Substitutions in a nanobody against succinate-semialdehyde dehydrogenase

The target was succinate-semialdehyde dehydrogenase [NADP+] from Pseudomonadota, possibly just one domain of it: METVANFIHGECVTGSGQRIQAIFNPATGEQIRQVVMSTAQETERAIAAAQQAFAAWSRQSPLKRARVLFRFKALLEQNMDSLARLVSEEHGKVYSDAVGELTRGLEVVEFACGIPHLQKGEHSANVGTGVDSHSLMQPLGVCAGVTPFNFPAMVPMWMFPIALATGNTFVLKPSEKDPSLPLALAKLLKEAGLPDGVFNVVQGDKEAVDVLLTDPRVQAVSFVGSTPIAEYIYQTASAHGKRCQALAGRKTTAF

The starting binder was a nanobody of 124 residues: QVQLVESGGGLVQAGDSLTLSCAASGRTFSLYAMGWFRQHPGKEREFVASINWTGDITYYADSVKGRFTISRDDVKNMVYLQMNSLKPEDTAVYYCAASDSIRAPRFSELKDYWGQGTQVTVSS

Predicted structure:
């Protein structure tokens, strides 16, 4: 049975925790993979990798950071068929909807490629709900994203490309129900030339999320998901002094 | 155009080691399973080794387990076969293969792309 790995410091790393969740193909009802729920310690290692990478990445020129994202965009386009099939396999949406989801995510990657011009103090771009004005154009440090089952590609791609372009490092915790697509994105980012530790993926559930919300090294958290979870994430991240944007299936304004 | 190009073959003596390399071009293979097959004179190709797209699952034919190691380097778009303790029975043309499916680390699924082969000859 294939186990979906974490991606920490540029490497696929199989989780060492004891809690294992099956991943099903909704079209067939069959188990196709499994995922290990990462421990607090594994999540802390991903955060440490991101923190270690921040100094060099944040000092890289904005144009050089954008060049990595241009290469990432090209790799996404080259691999659209494989990525769309992976989305369909774990989520169950039809291929054309999976392509549509990836295409909408690509639009944000394209926007992120233009970030150097926006950092000259121009108006904020028309991108997804996780982006605010000029304050997001400055590096903060380690950023985290917690993303839902329904959009395993598009919602992560609303979050991390902008964070990376502005000089932040990132830890993503995707839905444990369809986690493979975000791992493929991490591999393509490395292939595009992203330095190790700049983008990390931690598979898991509440134990991993709680670390992302409370660890003092994490400066900002973005969340899309259910209203009760959005409330919990906002309250917990804010209590620990983090910038937080938490959006639910019924609109929730960033606090 | 997609190409897989093997290198590192040659003539060696029993007990020696060789490293085969497969350079992929025309696209990246970081999301694909890759592997090695071999063909003895007058016989069909047989499976040697495979590795999944993340590198954490490997399979080996029984005849090579413990002696051969497959690995991959996705940044360089390469797959390798480290062959230790070579025997005359290992004499064959070795082919690199790839699947266009993330989930196909086994021999029957590694049939979408093939290299031209490299000769390995092991003398006693």
């Amino acid at each position: 049975m294939e186990t979906v790995a974490n991606f920490i410091h540029g490497e696929c790393v199989t989780g060492s925790g004891q809690r294992i969740q099956a991943i099903f193909n909704p079209a067939t009802g069959e188990q196709i993979r499994q995922v290990v729920m990462s421990t607090a310690q594994e999540t802390e290692r991903a955060i440490a990798a991101a923190q270690q990478a921040f100094a060099a990445w944040s000092r890289q020129s904005p144009l050089k950071r954008a060049r990595v994202l241009f290469r990432f965009k090209a790799l996404l386009e080259q691999n659209m068929d494989s990525l769309a099939r992976l989305v369909s396999e774990e989520h169950g949406k039809v291929y054309s909807d999976a392509v549509g989801e990836l295409t909408r995510g690509l639009e944000v990657v394209e926007f992120a490629c233009g970030i150097p011009h926006l950092q000259k103090g121009e108006h904020s771009a028309n991108v997804g709900t996780g982006v605010d004005s000029h304050s997001l154009m400055q590096p903060l440090g380690v950023c985290a994203g917690v993303t839902p089952f329904n959009f395993p590609a598009m919602v992560p791609m609303w979050m991390f490309p902008i964070a990376l372009a502005t000089g932040n490092t990132f830890v993503l915790k995707p839905s444990e129900k369809d986690p493979s697509l975000p791992l493929a994105l991490a591999k393509l980012l490395k292939e595009a030339g992203l330095p190790d530790g700049v983008f990390n993926v931690v598979q898991g559930d509440k134990e991993a999320v709680d670390v992302l919300l409370t660890d003092p090294r994490v400066q900002a958290v973005s969340f899309v998901g259910s209203t009760p979870i959005a409330e919990y994430i906002y309250q917990t991240a804010s209590a620990h002094g983090k910038r937080c944007q938490a959006l639910a299936g019924r609109k929730t304004t960033a606090f | 155009q997609v190409q897989l190009v093997e290198s590192g073959g040659g003539l060696v003596q029993a007990g020696d080691s060789l490293t085969l390399s497969c350079a992929a071009s025309g696209r990246t293979f970081s999301l694909y399973a890759m592997g090695w097959f071999r063909q003895h004179p007058g016989k069909e190709r047989e499976f040697v080794a495979s590795i999944n797209w993340t590198g954490d699952i490997t399979y080996y034919a029984d005849s090579v387990k413990g002696r051969f190691t497959i690995s991959r380097d996705d940044v360089k778009n390469m797959v390798y076969l480290q062959m230790n303790s070579l025997k005359p029975e290992d004499t064959a043309v070795y082919y690199c293969a790839a699947s266009d499916s993330i989930r196909a680390p086994r021999f029957s699924e590694l049939k979408d792309y093939w290299g031209q082969g490299t000769q390995v000859t092991v003398s006693s």

The site lay mainly on two helical stretches of the target, around N79 to L86 and S180 to E191. They offered a hydrophobic patch (L83, L86, L183, A184, L188) among polar and charged residues, with E2, C12, T14 and R33 nearby. The nanobody met this surface with its three binding loops, CDR1 to CDR3. Numbering is sequential along each chain and follows no antibody scheme. All structures and binding effects here were computed rather than measured, and may be mistaken.

Each variant was made from the best design so far, called the baseline. Substitutions came in groups, so their individual effects could only be inferred.

Variant 1 made W53V and I57N in CDR2. W53 had rested against target L183, A184 and K187 and hydrogen-bonded to E2, which binder I57 also touched. Predicted binding was much weaker, and the starting design remained the baseline. No reliable bound arrangement emerged. Valine was probably too small to cover the surface under the tryptophan.

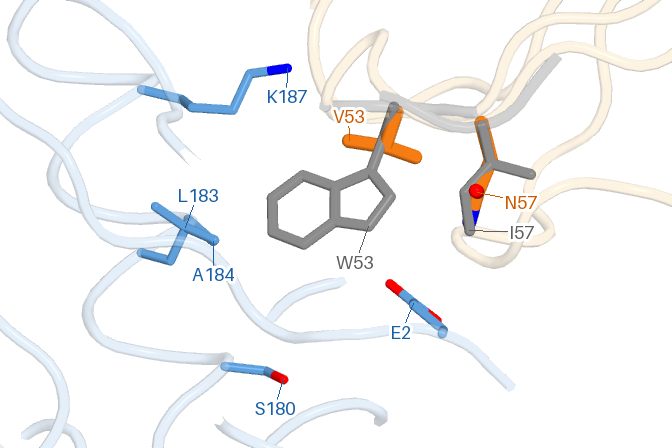
Binder W53V and I57N, overlaid on the baseline near target E2, L183, A184 and K187, with old side chains gray, new ones orange and target residues blue. Each close-up shows one of several predicted models, with close polar atoms joined by dashes; the text follows the consensus of the predictions, so the two can differ.

Variant 2 introduced R27T and T28R in CDR1. R27 had only grazed target N79, while T28 had hydrogen-bonded to target E191. The pair was predicted to be very damaging and was dropped. The nanobody could not be placed with confidence. Arginine near a glutamate looks attractive, but there may have been no room for it.

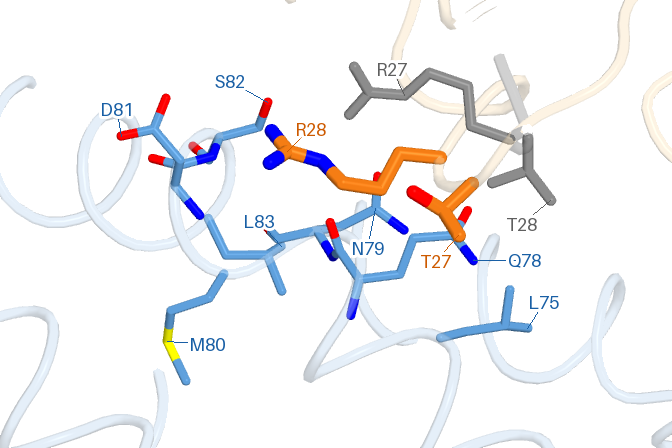
Binder R27T and T28R, overlaid on the baseline near target Q78, N79 and S82.

Variant 3 combined S30K, Y32F and I102S. The side chains of S30 and Y32 had hydrogen-bonded to target E191 and S82, respectively, and I102 had leaned on target L86. The combination was computed to be unfavorable and was not kept. Its binding geometry was uncertain, though removing two bonding hydroxyls and a hydrophobic contact could account for the decline.

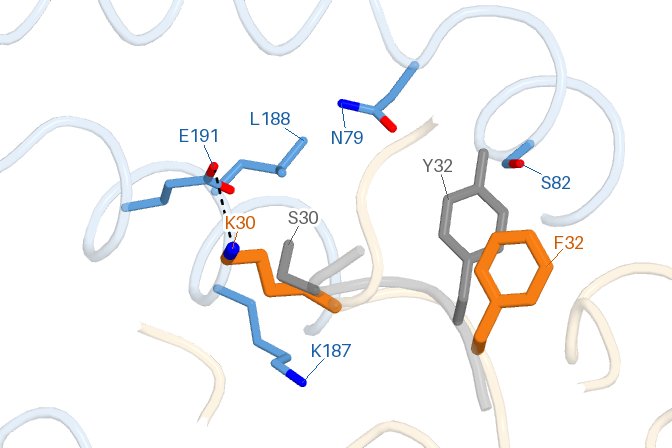
Binder S30K and Y32F with target N79, S82, K187 and E191.

Variant 4 carried L31R and D100T. L31 had nestled among target N79, L83, A184 and L188, whereas D100 had scarcely reached S82. This was expected to be a much weaker binder, so the baseline stood. There was no dependable model of the complex, but putting a charge into that largely nonpolar recess was a likely cost.

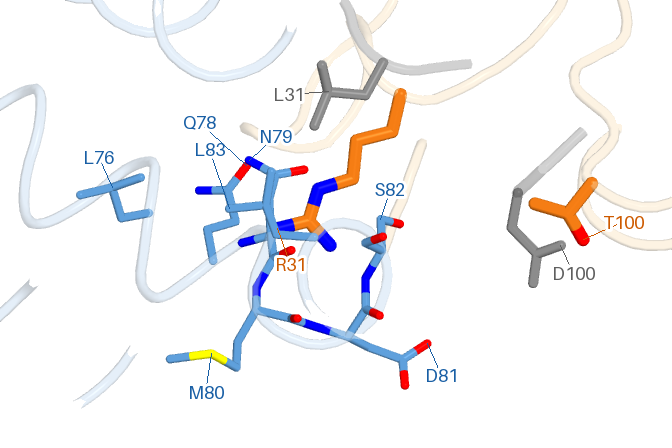
Binder L31R and D100T, overlaid on the baseline near target N79, S82 and L83.

Variant 5 made S30V, I57S and R103Y. S30 had hydrogen-bonded to target E191 and, through its backbone, K187, while I57 had touched E2. Binder R103 had formed a salt bridge with target E89 but sat close to the positively charged R33. Predicted binding was much stronger, and this became the baseline.

The new Y103 lay against target E2, R33, L86 and S180 and hydrogen-bonded to S180. Binder V30 kept the backbone bond and rested on E191, while S57 hardly touched E2. Elsewhere, binder R27 and Y32 gained hydrogen bonds to target N79, I102 reached target L83, and W53 lost its bond to E2. Replacing charge repulsion with a well-packed ring plausibly outweighed the lost salt bridge, although R103Y was not tested alone.

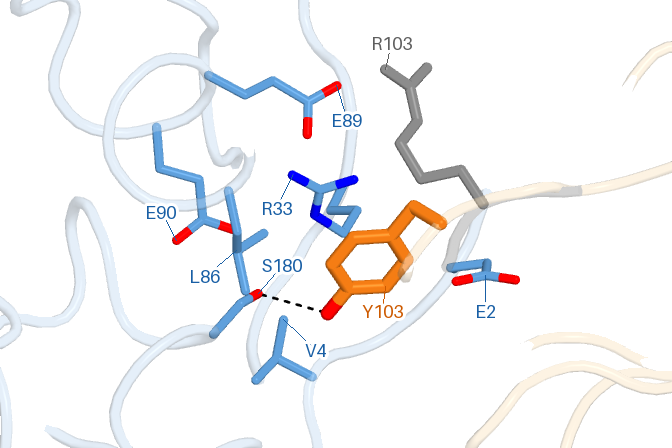
Binder R103Y with target E2, R33, L86, E89 and S180.

Variant 6 introduced T28D, T54S and D56E. T28 had hydrogen-bonded to target E191, T54 had contacted C12, and D56 had brushed T3 and T14. These modest-looking changes were predicted to be very damaging and were discarded. No trustworthy placement resulted. Aspartate may have repelled E191, and serine lacked a methyl group that could pack against C12.

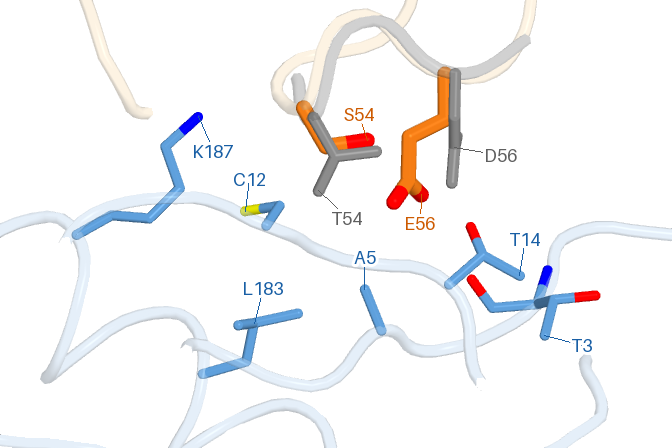
Binder T54S and D56E, overlaid on the baseline near target T3, C12 and T14.

Variant 7 combined Y32G, N52D and S101E. Y32 had packed against and hydrogen-bonded to target N79 and S82, N52 had bonded to E2, and S101 had grazed R85. The set was computed to be highly unfavorable, leaving the baseline unchanged. The new contacts could not be established. Glycine removed the whole tyrosine side chain, and aspartate probably set a negative charge against target E2.

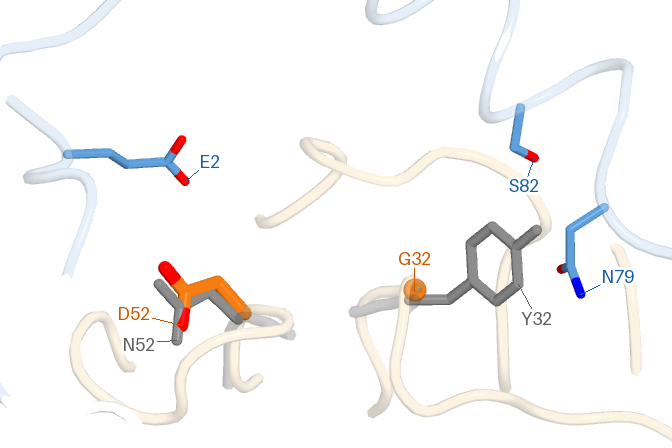
Binder Y32G and N52D with target E2, N79 and S82.

Variant 8 carried L31Y and S57L. L31 had fitted against target N79, A184 and L188, and S57 had lightly touched E2. Predicted binding was far weaker, and neither change was kept. The bound position was unresolved. Taken with L31R, this suggested that the recess was selective for size and shape as well as hydrophobicity.

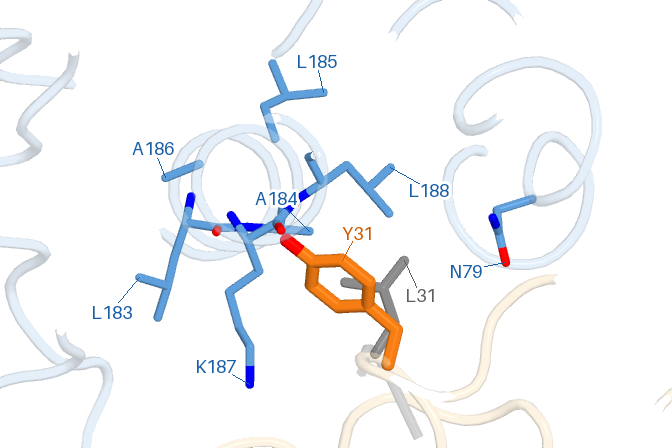
Binder L31Y, overlaid on the baseline near target N79, A184 and L188.

Variant 9 made V30S, D56G and F107P. V30 had rested on target E191, D56 had skimmed T3 and T14, and F107 had made no lasting target contact. The modelled interface deteriorated, and the baseline was retained. The restored S30 hydrogen-bonded to E191 again, while G56 and P107 had no steady partners. Binder W53 regained its bond to target E2, but R27 lost its bond to N79 and I102 its contact with L83. Recovering hydrogen bonds was thus not enough, perhaps because glycine and proline altered the loops.

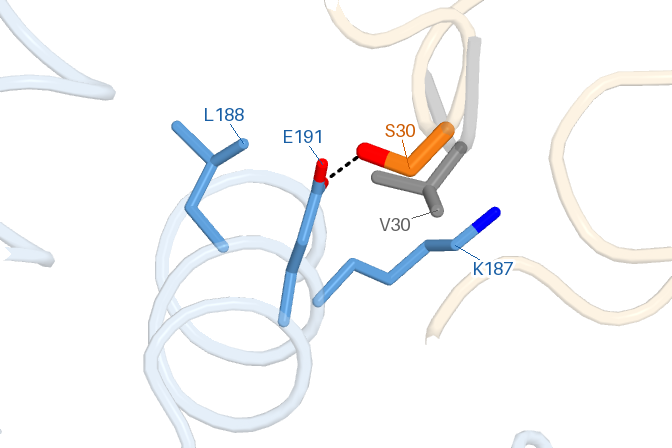
Binder V30S with target K187, L188 and E191.

Variant 10 introduced L31N, D56Y and Y59R. L31 had occupied the recess by target A184 and L188, D56 had lain at the edge near T3 and T14, and Y59 had lacked a steady contact. The result was expected to be a much weaker binder and was set aside. No convincing complex formed in the model. Losing the leucine was again a plausible cause, this time to a polar side chain of similar size.

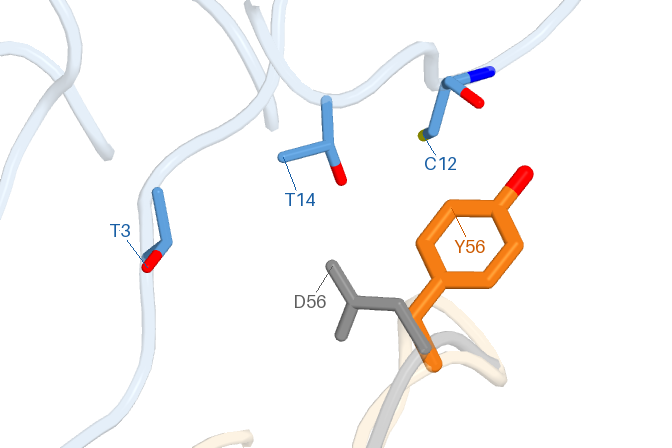
Binder D56Y, overlaid on the baseline near target T3, C12 and T14.

Variant 11 paired R27I with S101D. R27 had hydrogen-bonded to target N79, and S101 had just reached R85. The pair was predicted to be severely damaging and was rejected. The geometry was uncertain, and the old contacts did not readily explain so large a loss. As with S101E, an acid near target R85 brought no evident rescue.

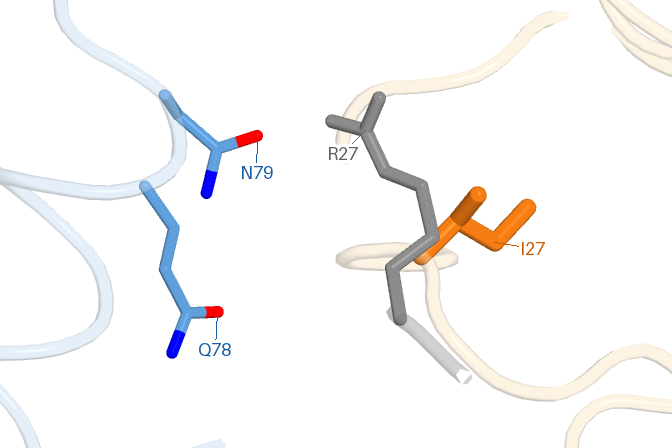
Binder R27I, overlaid on the baseline near target Q78 and N79.

Variant 12 made I102F and D112N in CDR3. I102 had packed against target S82, L83 and L86, while D112 had no stable target partner. The modelled interface improved, making this the new baseline. F102 touched the same residues, and N112 stayed out of steady contact. Binder V30 gained packing against target K187, and P105 against E2. Binder T28 moved its hydrogen bond from target E191 to N79 as R27 lost its own to N79, so neither earlier bond appeared essential. The larger ring may have covered the leucines more fully, though removing the charge at 112 could also have helped.

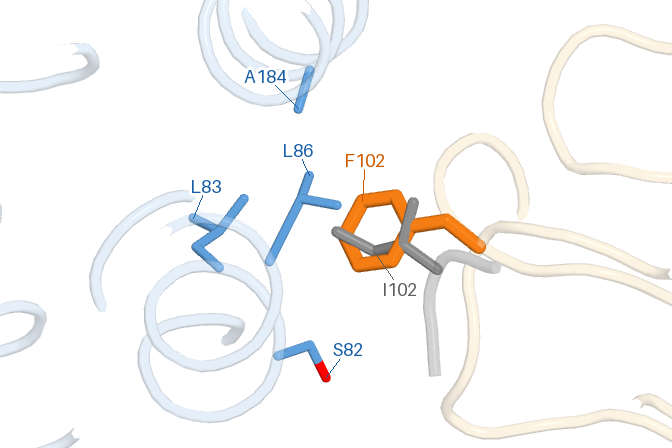
Binder I102F with target S82, L83, L86 and A184.

Variant 13 combined Y59G, P105L and R106T. In this baseline Y59 and P105 both lay against target E2, and R106 had no persistent contact. Predicted binding was much weaker, so the changes were dropped. None of the new residues held on to the target. Binder Y32 also lost its bonds to N79 and S82, and V30 its packing on E191. Those losses in an unedited loop suggested that the whole nanobody had shifted.

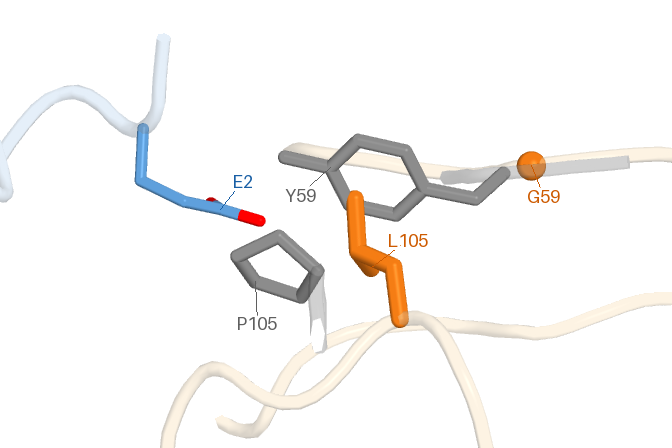
Binder Y59G and P105L with target E2.

Variant 14 carried T54L, F102I and A104L. T54 had touched target C12, F102 had covered S82, L83 and L86, and the backbone of A104 had hydrogen-bonded to E2. The combination was computed to be strongly unfavorable and was not adopted. No reliable pose was found. Returning to isoleucine may have surrendered the earlier gain, and the leucines may have crowded places suited to small residues.

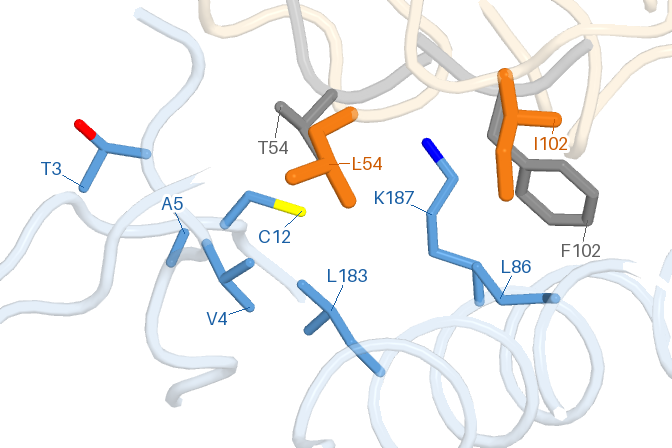
Binder T54L and F102I with target C12, L86 and L183.

Variant 15 introduced Y32Q and W53F. Y32 had hydrogen-bonded to target N79 and S82, and W53 had lain across L183, A184 and K187. This was expected to be a weaker binder, and the baseline stayed. F53 preserved the tryptophan's contacts, including the backbone bond to K187, but Q32 made no steady contact. Binder F102 gained target A184, while A104 lost its bond to E2 and P105 its packing there. The missing tyrosine seemed the likelier cause, though W53F could have contributed.

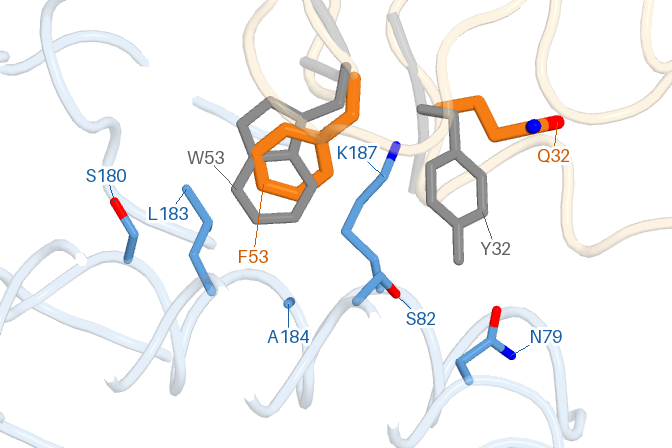
Binder Y32Q and W53F with target N79, S82, L183, A184 and K187.

The best design overall was variant 12, carrying S30V, I57S, I102F, R103Y and D112N. Its interface was modelled with confidence, and its predicted binding was much stronger than that of the start.

Its sequence was: QVQLVESGGGLVQAGDSLTLSCAASGRTFVLYAMGWFRQHPGKEREFVASINWTGDSTYYADSVKGRFTISRDDVKNMVYLQMNSLKPEDTAVYYCAASDSFYAPRFSELKNYWGQGTQVTVSS

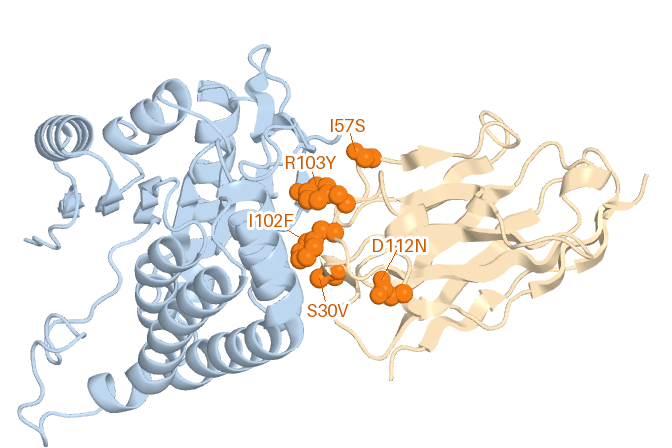
The whole final complex, with the target pale blue, the binder pale orange and side chains that differ from the start as orange spheres.

For this target, the predictions favored hydrophobic cover over the helices, edged by hydrogen bonds. On the binder, that meant leucine at 31 against target A184 and L188, an aromatic ring at 53 over L183 and K187, and phenylalanine at 102 over L83 and L86. Tyrosine suited position 32, bonding to target N79 and S82, and position 103, packing beside R33 and bonding to S180. Valine at 30 and the untested D74 salt bridge engaged target K187, while binder N52, S57, Y59, A104 and P105 surrounded target E2.

The predictions disfavored variants that put charged, polar or bulkier residues at binder position 31, replaced Y32, shrank W53 to valine, or placed new acids beside target E2 or E191. They also went against reshaping the residues around E2 with glycine or leucine, and preferred a design without arginine beside target R33. Because every variant changed several residues, these preferences applied most securely to the combinations tried.